The target is the mitochondrial ATP synthase subunit gamma (ATPC) of Arabidopsis thaliana.

Target sequence: ISTQVVRNRMKSVKNIQKITKAMKMVAASKLRAVQGRAENSRGLWQPFTALLGDNPSIDVKKSVVVTLSSDKGLCGGINSTVVKVSRALYKLNAGPEKEVQFVIVGEKAKAIMFRDSKNDIVLSVTELNKNPLNYAQVSVLADDILKNVEFDALRIVYNKFHSVVAFLPTVSTVLSPEIIEKESEIGGKLGELDSYEIEGGETKGEILQNLAEFQFSCVMFNAVLENACSEMGARMSAMDSSSRNAGEMLDRLTLTYNRTRQASITTELIEIISGASALEAAK

Starting nanobody, numbered sequentially along the chain: EVQLVESGGGVVQPGRSLRLSCAASGFTFSDYQMHWVRQAPGKGLEWIGNIYYSGSTFYNPSLKSLVTISRDDSTNTLYLQMNSLRAEDTAIYYCARFPKYYSWSGTRLSFDVWGKGTLVTVSS

Predicted structure:
Amino acid sequence: ISTQVVRNRMKSVKNIQKITKAMKMVAASKLRAVQGRAENSRGLWQPFTALLGDNPSIDVKKSVVVTLSSDKGLCGGINSTVVKVSRALYKLNAGPEKEVQFVIVGEKAKAIMFRDSKNDIVLSVTELNKNPLNYAQVSVLADDILKNVEFDALRIVYNKFHSVVAFLPTVSTVLSPEIIEKESEIGGKLGELDSYEIEGGETKGEILQNLAEFQFSCVMFNAVLENACSEMGARMSAMDSSSRNAGEMLDRLTLTYNRTRQASITTELIEIISGASALEAAK
Amino acid sequence: EVQLVESGGGVVQPGRSLRLSCAASGFTFSDYQMHWVRQAPGKGLEWIGNIYYSGSTFYNPSLKSLVTISRDDSTNTLYLQMNSLRAEDTAIYYCARFPKYYSWSGTRLSFDVWGKGTLVTVSS
């Protein structure tokens, strides 16, 4: 391998190292901007969601899986993980007289699932995170999903942010008002729903409808923020690993360059001193 | 080119029935959720109902007993059946396509393709 080939490869690797370091810094800045908001959005409905929405095994006829992914790549396994979980939910809930459909948020899950699940996709939204999101914007999307998607259970699949080195694949389930009412009457799988029964107000059905809508908007808002945090954390980790790998490769190329250069110098000196052709001394 | 063209409008007597058609072209009709919307003279848009790609329908509660939406995916045609027509049903009737694959715009989702509309006049 020539010294010029080694030098050219070193330049390419150094450029990759610089680019990945910069991308790590941008991801870190974006994470700081959104992390507090994601954590704050957990508290309002988190215990309520755990009571109502953390039963992925509830048996319903119509399930809709809302798959949250990124629009940009280079974020480790964030997108492949939510696709895997979404496919597992499909297998678990599909069957005779049972239907599973997908609502996909983000370009990366769309691209993966379009190849083999196109007929099961009812809605696909991209560029949701192009601008900073607030509750009002996410609630509009949530409302549009609720009004335009048929379901007994919505299962929101996202990556809950834990740290820059860890994210937790999470499924949050929101039931239709009809299913909530049935489960409360039967004393169903979700335990007691007594906190949803209200005396002296609107009808029980109207109250359940309003609660389900609010629950979905809150869960969606939290899920979108969590997934954005997990995306940025995973991108930081992926860029850190790429930058470190580039640095290690650069170190190896530097050694190769120095050995090649030293061997060339040694061979040349031997030829001059001896007056004869020199052997490659270092190889 | 993506197009929706309504037909079947005209003058009709109160109490009669009328069926509107919407011919779709330039896209895979069977993949999309379709809607009917109307606009009475001097008033805003009123949503009539929709039909999913599966054939399932949802209707404006105030119109639910008076209208039926159907689709024929083999002819790429959306239908609106209206019964027991009244003078207040006089309006321009539009078919509209709800987007399936779209980029978020930061505001509410809106129909991405509209027909030109067909006028229905209910008068004696």

All structures and outcomes here are computed predictions, not laboratory measurements.

## Candidate 1

What happens when F58D puts a negative charge in place of an aromatic ring in the binder's CDR2?

Result: The candidate scores level with the starting design, which remains the parent, the best design so far. F58 rests against target E150, whereas D58 forms a salt bridge with target K147. The pose shifts and other contacts rearrange, so gains and losses may cancel.

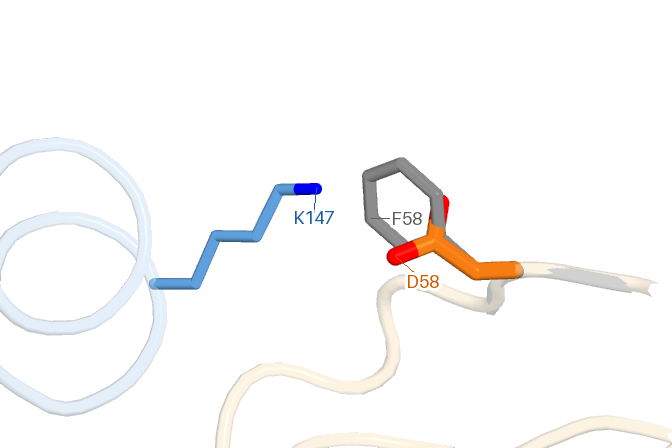
F58D near target K147, with the parent overlaid on the new pose, the old side chain gray, the new one orange and the target residue blue. In every panel, a dashed line is a polar contact in that particular model; the text follows the consensus of the predictions, so the two can differ.

## Candidate 2

How does an acidic mutation in CDR3, L109E, fare?

Result: Predicted binding is weaker, and the parent stays. L109 lies against target D144 and hydrogen bonds to it through its backbone. Glutamate might repel that aspartate, but the candidate cannot be placed reliably enough to tell.

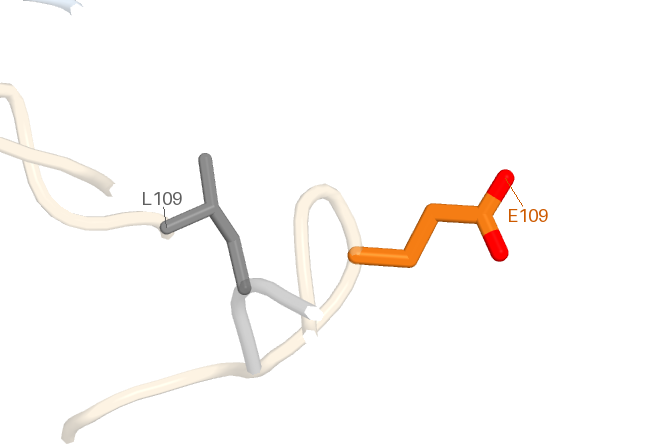
L109E, with the parent overlaid on the new pose.

## Candidate 3

What comes of pairing Y53H in CDR2 with V113Y in CDR3?

Result: Predicted binding is essentially unchanged, so neither is kept. H53 preserves tyrosine's hydrogen bond to target Q101 and adds one to target E99, but leaves target V122, trading a hydrophobic contact for a polar one. Binder position 113 makes no lasting contact with either side chain.

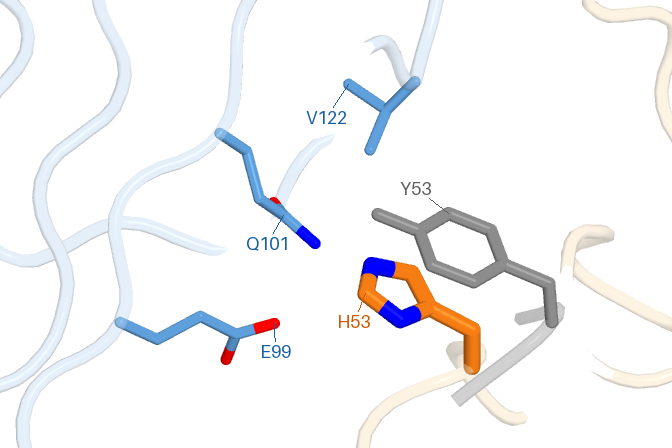
Y53H beside target E99, Q101 and V122.

## Candidate 4

What if L109E comes together with Y53R?

Result: This pair scores above the parent and replaces it. R53 gives up the bond to target Q101, stays against V122 and reaches N148, hydrogen bonding to its backbone. Arginine's long stem and polar tip suit that mixed surface. Binder E109 has no stable partner, so leucine's contacts with target D144 are gone.

Since L109E alone scores below the start, Y53R appears to help in this setting, although it is never tried alone.

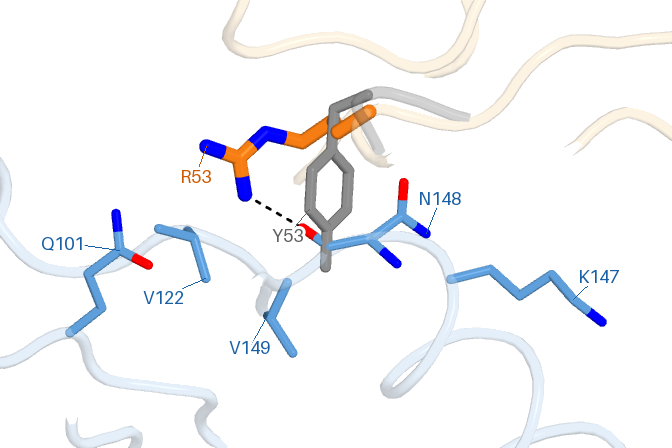
Y53R among target Q101, V122 and N148, with the parent overlaid on the new pose.

## Candidate 5

How does the new parent respond to R53T plus four CDR3 mutations, Y101Q, S103T, W104Q and S105Y?

Result: Predicted binding is far weaker, and all are dropped. In the parent, Y101 leans on target F114 and S124, while S103 and S105 hydrogen bond to target E127. Binder W104 covers a largely hydrophobic patch of target V125, L128, Q137, V140 and L141. Polar glutamines plausibly substitute poorly for the rings, but without a trustworthy pose no single mutation can be blamed.

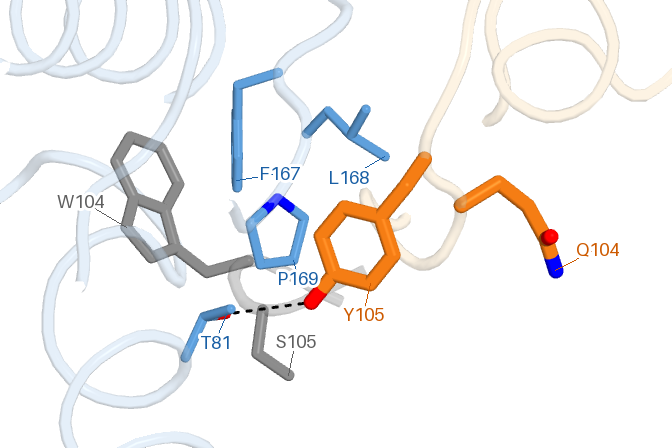
W104Q and S105Y with target T81, F167, L168 and P169, the parent overlaid on the new pose.

## Candidate 6

What about Y101F, Y102W, W104L and S105K in the same loop?

Result: The candidate falls far below the parent, which stands. The parent's Y102 pairs its backbone with the target strand at S124 and T126, touches V125 and hydrogen bonds to D144. A bulkier ring here, a smaller side chain at 104 or a lysine near target K130 could each disturb the loop. The new pose is too uncertain to distinguish these possibilities.

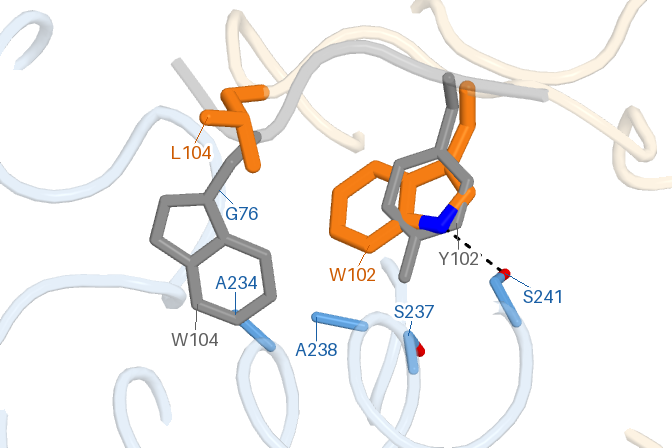
Y102W and W104L with target G76, A234, S237, A238 and S241, the parent overlaid on the new pose.

## Candidate 7

What follows from changing all three loops, with Q33S in CDR1, R53Y and S56R in CDR2, and R97K and V113Y in CDR3?

Result: Predicted binding is stronger, and this becomes the parent, still carrying E109. Y53 hydrogen bonds to target K62 and Q101 in place of arginine's contacts with V122 and N148. R56 forms a salt bridge with target E150, where the outgoing parent's serine has no steady hold. Binder position 33 only grazes target N148, and positions 97 and 113 remain without partners.

Elsewhere, binder H35 gains target K147, and binder F58 gains target L146 and Q209. The credit belongs to the set as a whole.

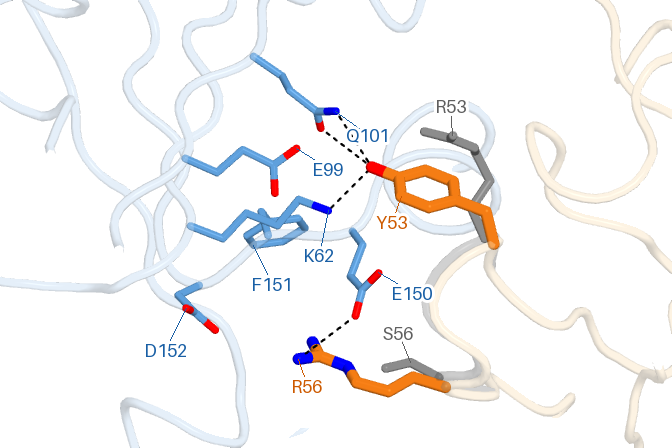
R53Y and S56R near target K62, Q101 and E150, with the parent overlaid on the new pose.

## Candidate 8

What does the single reversal R56S do?

Result: It scores about even with the parent, so R56 stays. Serine replaces the salt bridge to target E150 with a hydrogen bond. A neutral donor apparently serves that carboxylate about as well, which suggests the salt bridge alone does not explain the previous gain.

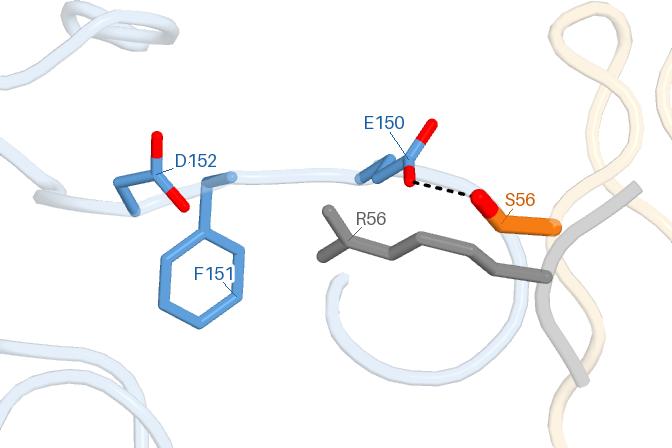
R56S beside target E150, F151 and D152.

## Candidate 9

Does Y52D, in CDR2, change the prediction?

Result: Hardly at all, and the parent is retained. Y52 hydrogen bonds to the backbone of target L146 and lies along K147 through E150, while the short aspartate touches only N148. The binder also loses its R56 salt bridge, but S33 gains a hydrogen bond to target N148 and Y53 reaches target V149. These may compensate, though the contacts do not fully explain the tie.

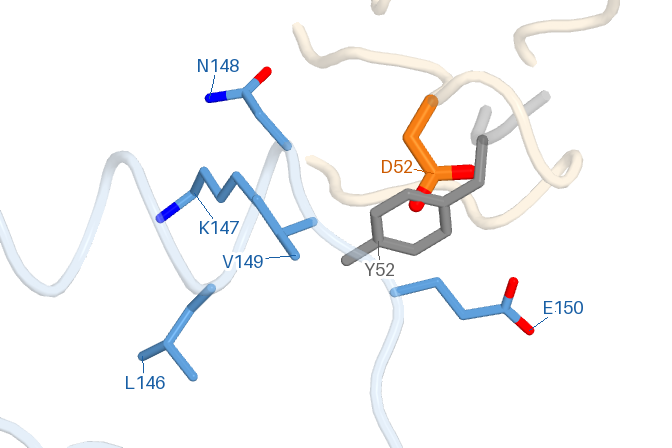
Y52D along target L146 through E150.

## Candidate 10

Where do S33T, Y53H and K97R, one in each loop, leave the design?

Result: It scores alongside the parent, and none is carried forward. T33 sits against target N148 and hydrogen bonds to its backbone, a closer fit than serine's. H53, however, loses tyrosine's bonds to target K62 and Q101, and binder F58 leaves target L146 and Q209. Binder position 97 still has no stable contact.

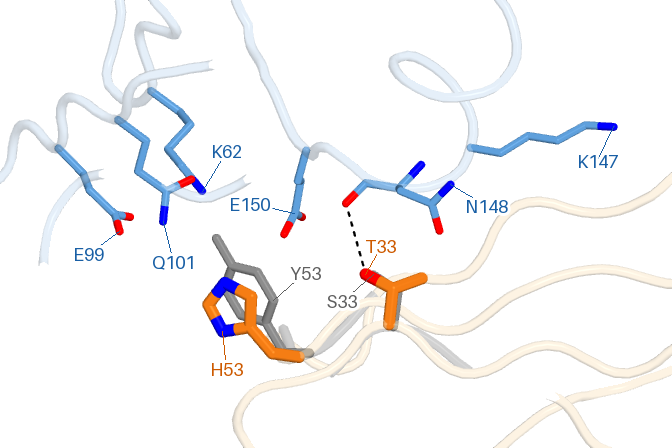
Y53H and S33T with target K62, Q101 and N148.

## Candidate 11

And if Y53H is paired with S33V?

Result: Predicted binding is slightly stronger, making this the parent. V33 nestles against target N148, which serine only brushes. H53 gives up the bonds to target K62 and Q101 and merely skims K62 and E150. Valine's branched side chain may fill the space better, but the margin is small and its effect is not isolated.

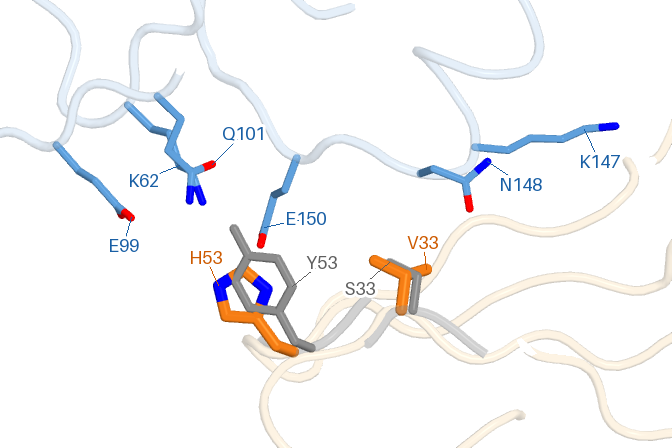
Y53H and S33V with target K62, Q101, N148 and E150.

## Candidate 12

What is the effect of N50E in CDR2 with Y101F and W104L in CDR3?

Result: The candidate scores far below the parent and is discarded. F101 keeps tyrosine's contacts with target K110, F114 and S124. L104 retains the backbone pairing with target T126 but no longer reaches Q137 or V140. E50 touches target K147 yet loses asparagine's hydrogen bond to its backbone, and binder H35 and W47 lose that lysine too.

Poorer coverage of the hydrophobic patch would fit candidates 5 and 6, which also replace W104, although the disruption around target K147 could matter as well.

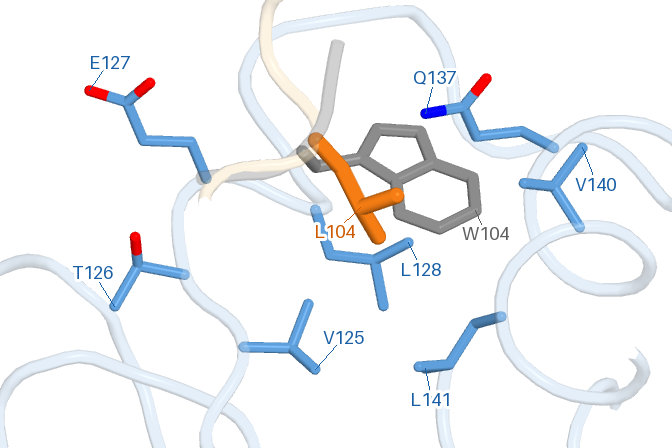
W104L against target V125, L128, Q137, V140 and L141.

## Candidate 13

How do V33T, R56S and K97R compare with the parent?

Result: Predicted binding is much the same, and the parent holds. Threonine, similar in shape to valine, stays against target N148 and adds a bond to its backbone. S56 exchanges salt bridges with target E150 and E178 for a hydrogen bond to E150, echoing candidate 8. Binder position 97 again lacks a partner.

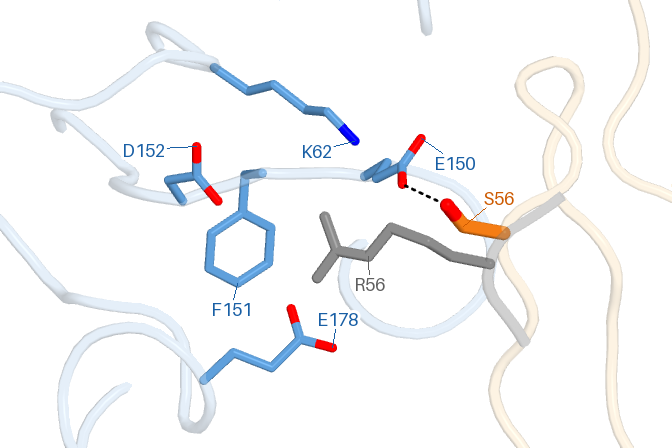
R56S near target K62, E150 and E178.

## Candidate 14

What happens with V33N in CDR1 and R56G in CDR2?

Result: This pair scores below the parent and is not kept. N33 hydrogen bonds to the backbone of target N148 but lacks valine's packing. G56 has no side chain to offer target E150 or E178, and binder Y52 loses its bond to target L146. Losing a donor at 56 is a plausible cause, but glycine's flexibility or the change at 33 may contribute.

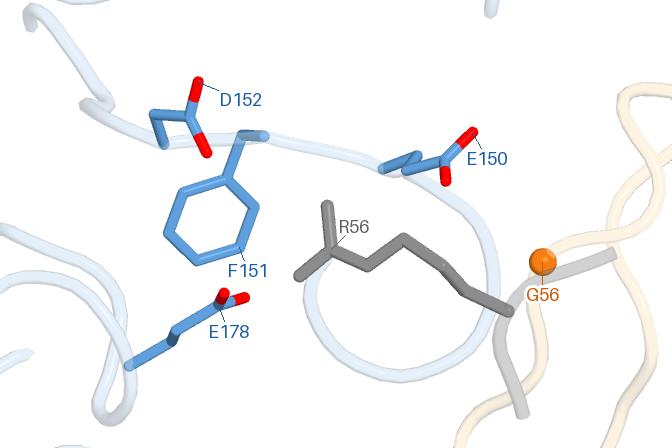
R56G near target E150, D152 and E178.

## What the predictions favor

The best design overall is candidate 11: EVQLVESGGGVVQPGRSLRLSCAASGFTFSDYVMHWVRQAPGKGLEWIGNIYHSGRTFYNPSLKSLVTISRDDSTNTLYLQMNSLRAEDTAIYYCAKFPKYYSWSGTRESFDYWGKGTLVTVSS

It carries Q33V, Y53H, S56R, R97K, L109E and V113Y. It scores far above the start, and its interface is predicted with moderate confidence.

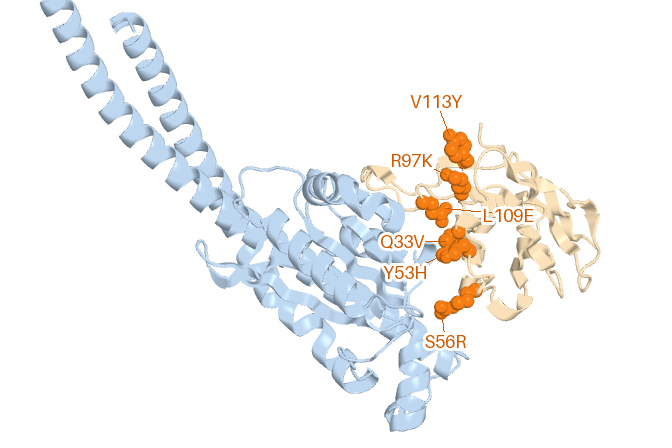
The final complex, with the target pale blue, the binder pale orange and side chains that differ from the start as orange spheres.

The predictions favor a CDR3 whose backbone, at K100, Y102 and W104, pairs with the target strand at S124 and T126. Aromatic side chains cover the surrounding surface: Y101 on target K110 and F114, Y102 on target L123 and V125, and W104 across the hydrophobic patch.

A second group of binder residues grips target L146 through E150. N50 and Y52 bond to the target backbone, while H35, framework W47 and F58 surround target K147. Here the predictions favor a compact branched residue at binder position 33, valine or threonine, and a donor for target E150 at position 56, arginine or serine. Binder positions 52, 53 and 58 tolerate some variation.

The changes to avoid, each seen only in combination, are glycine at 56 with asparagine at 33, glutamate at 50 and, above all, remodelling the aromatic stretch of CDR3. Every candidate that replaces Y101 and W104 has far weaker predicted binding.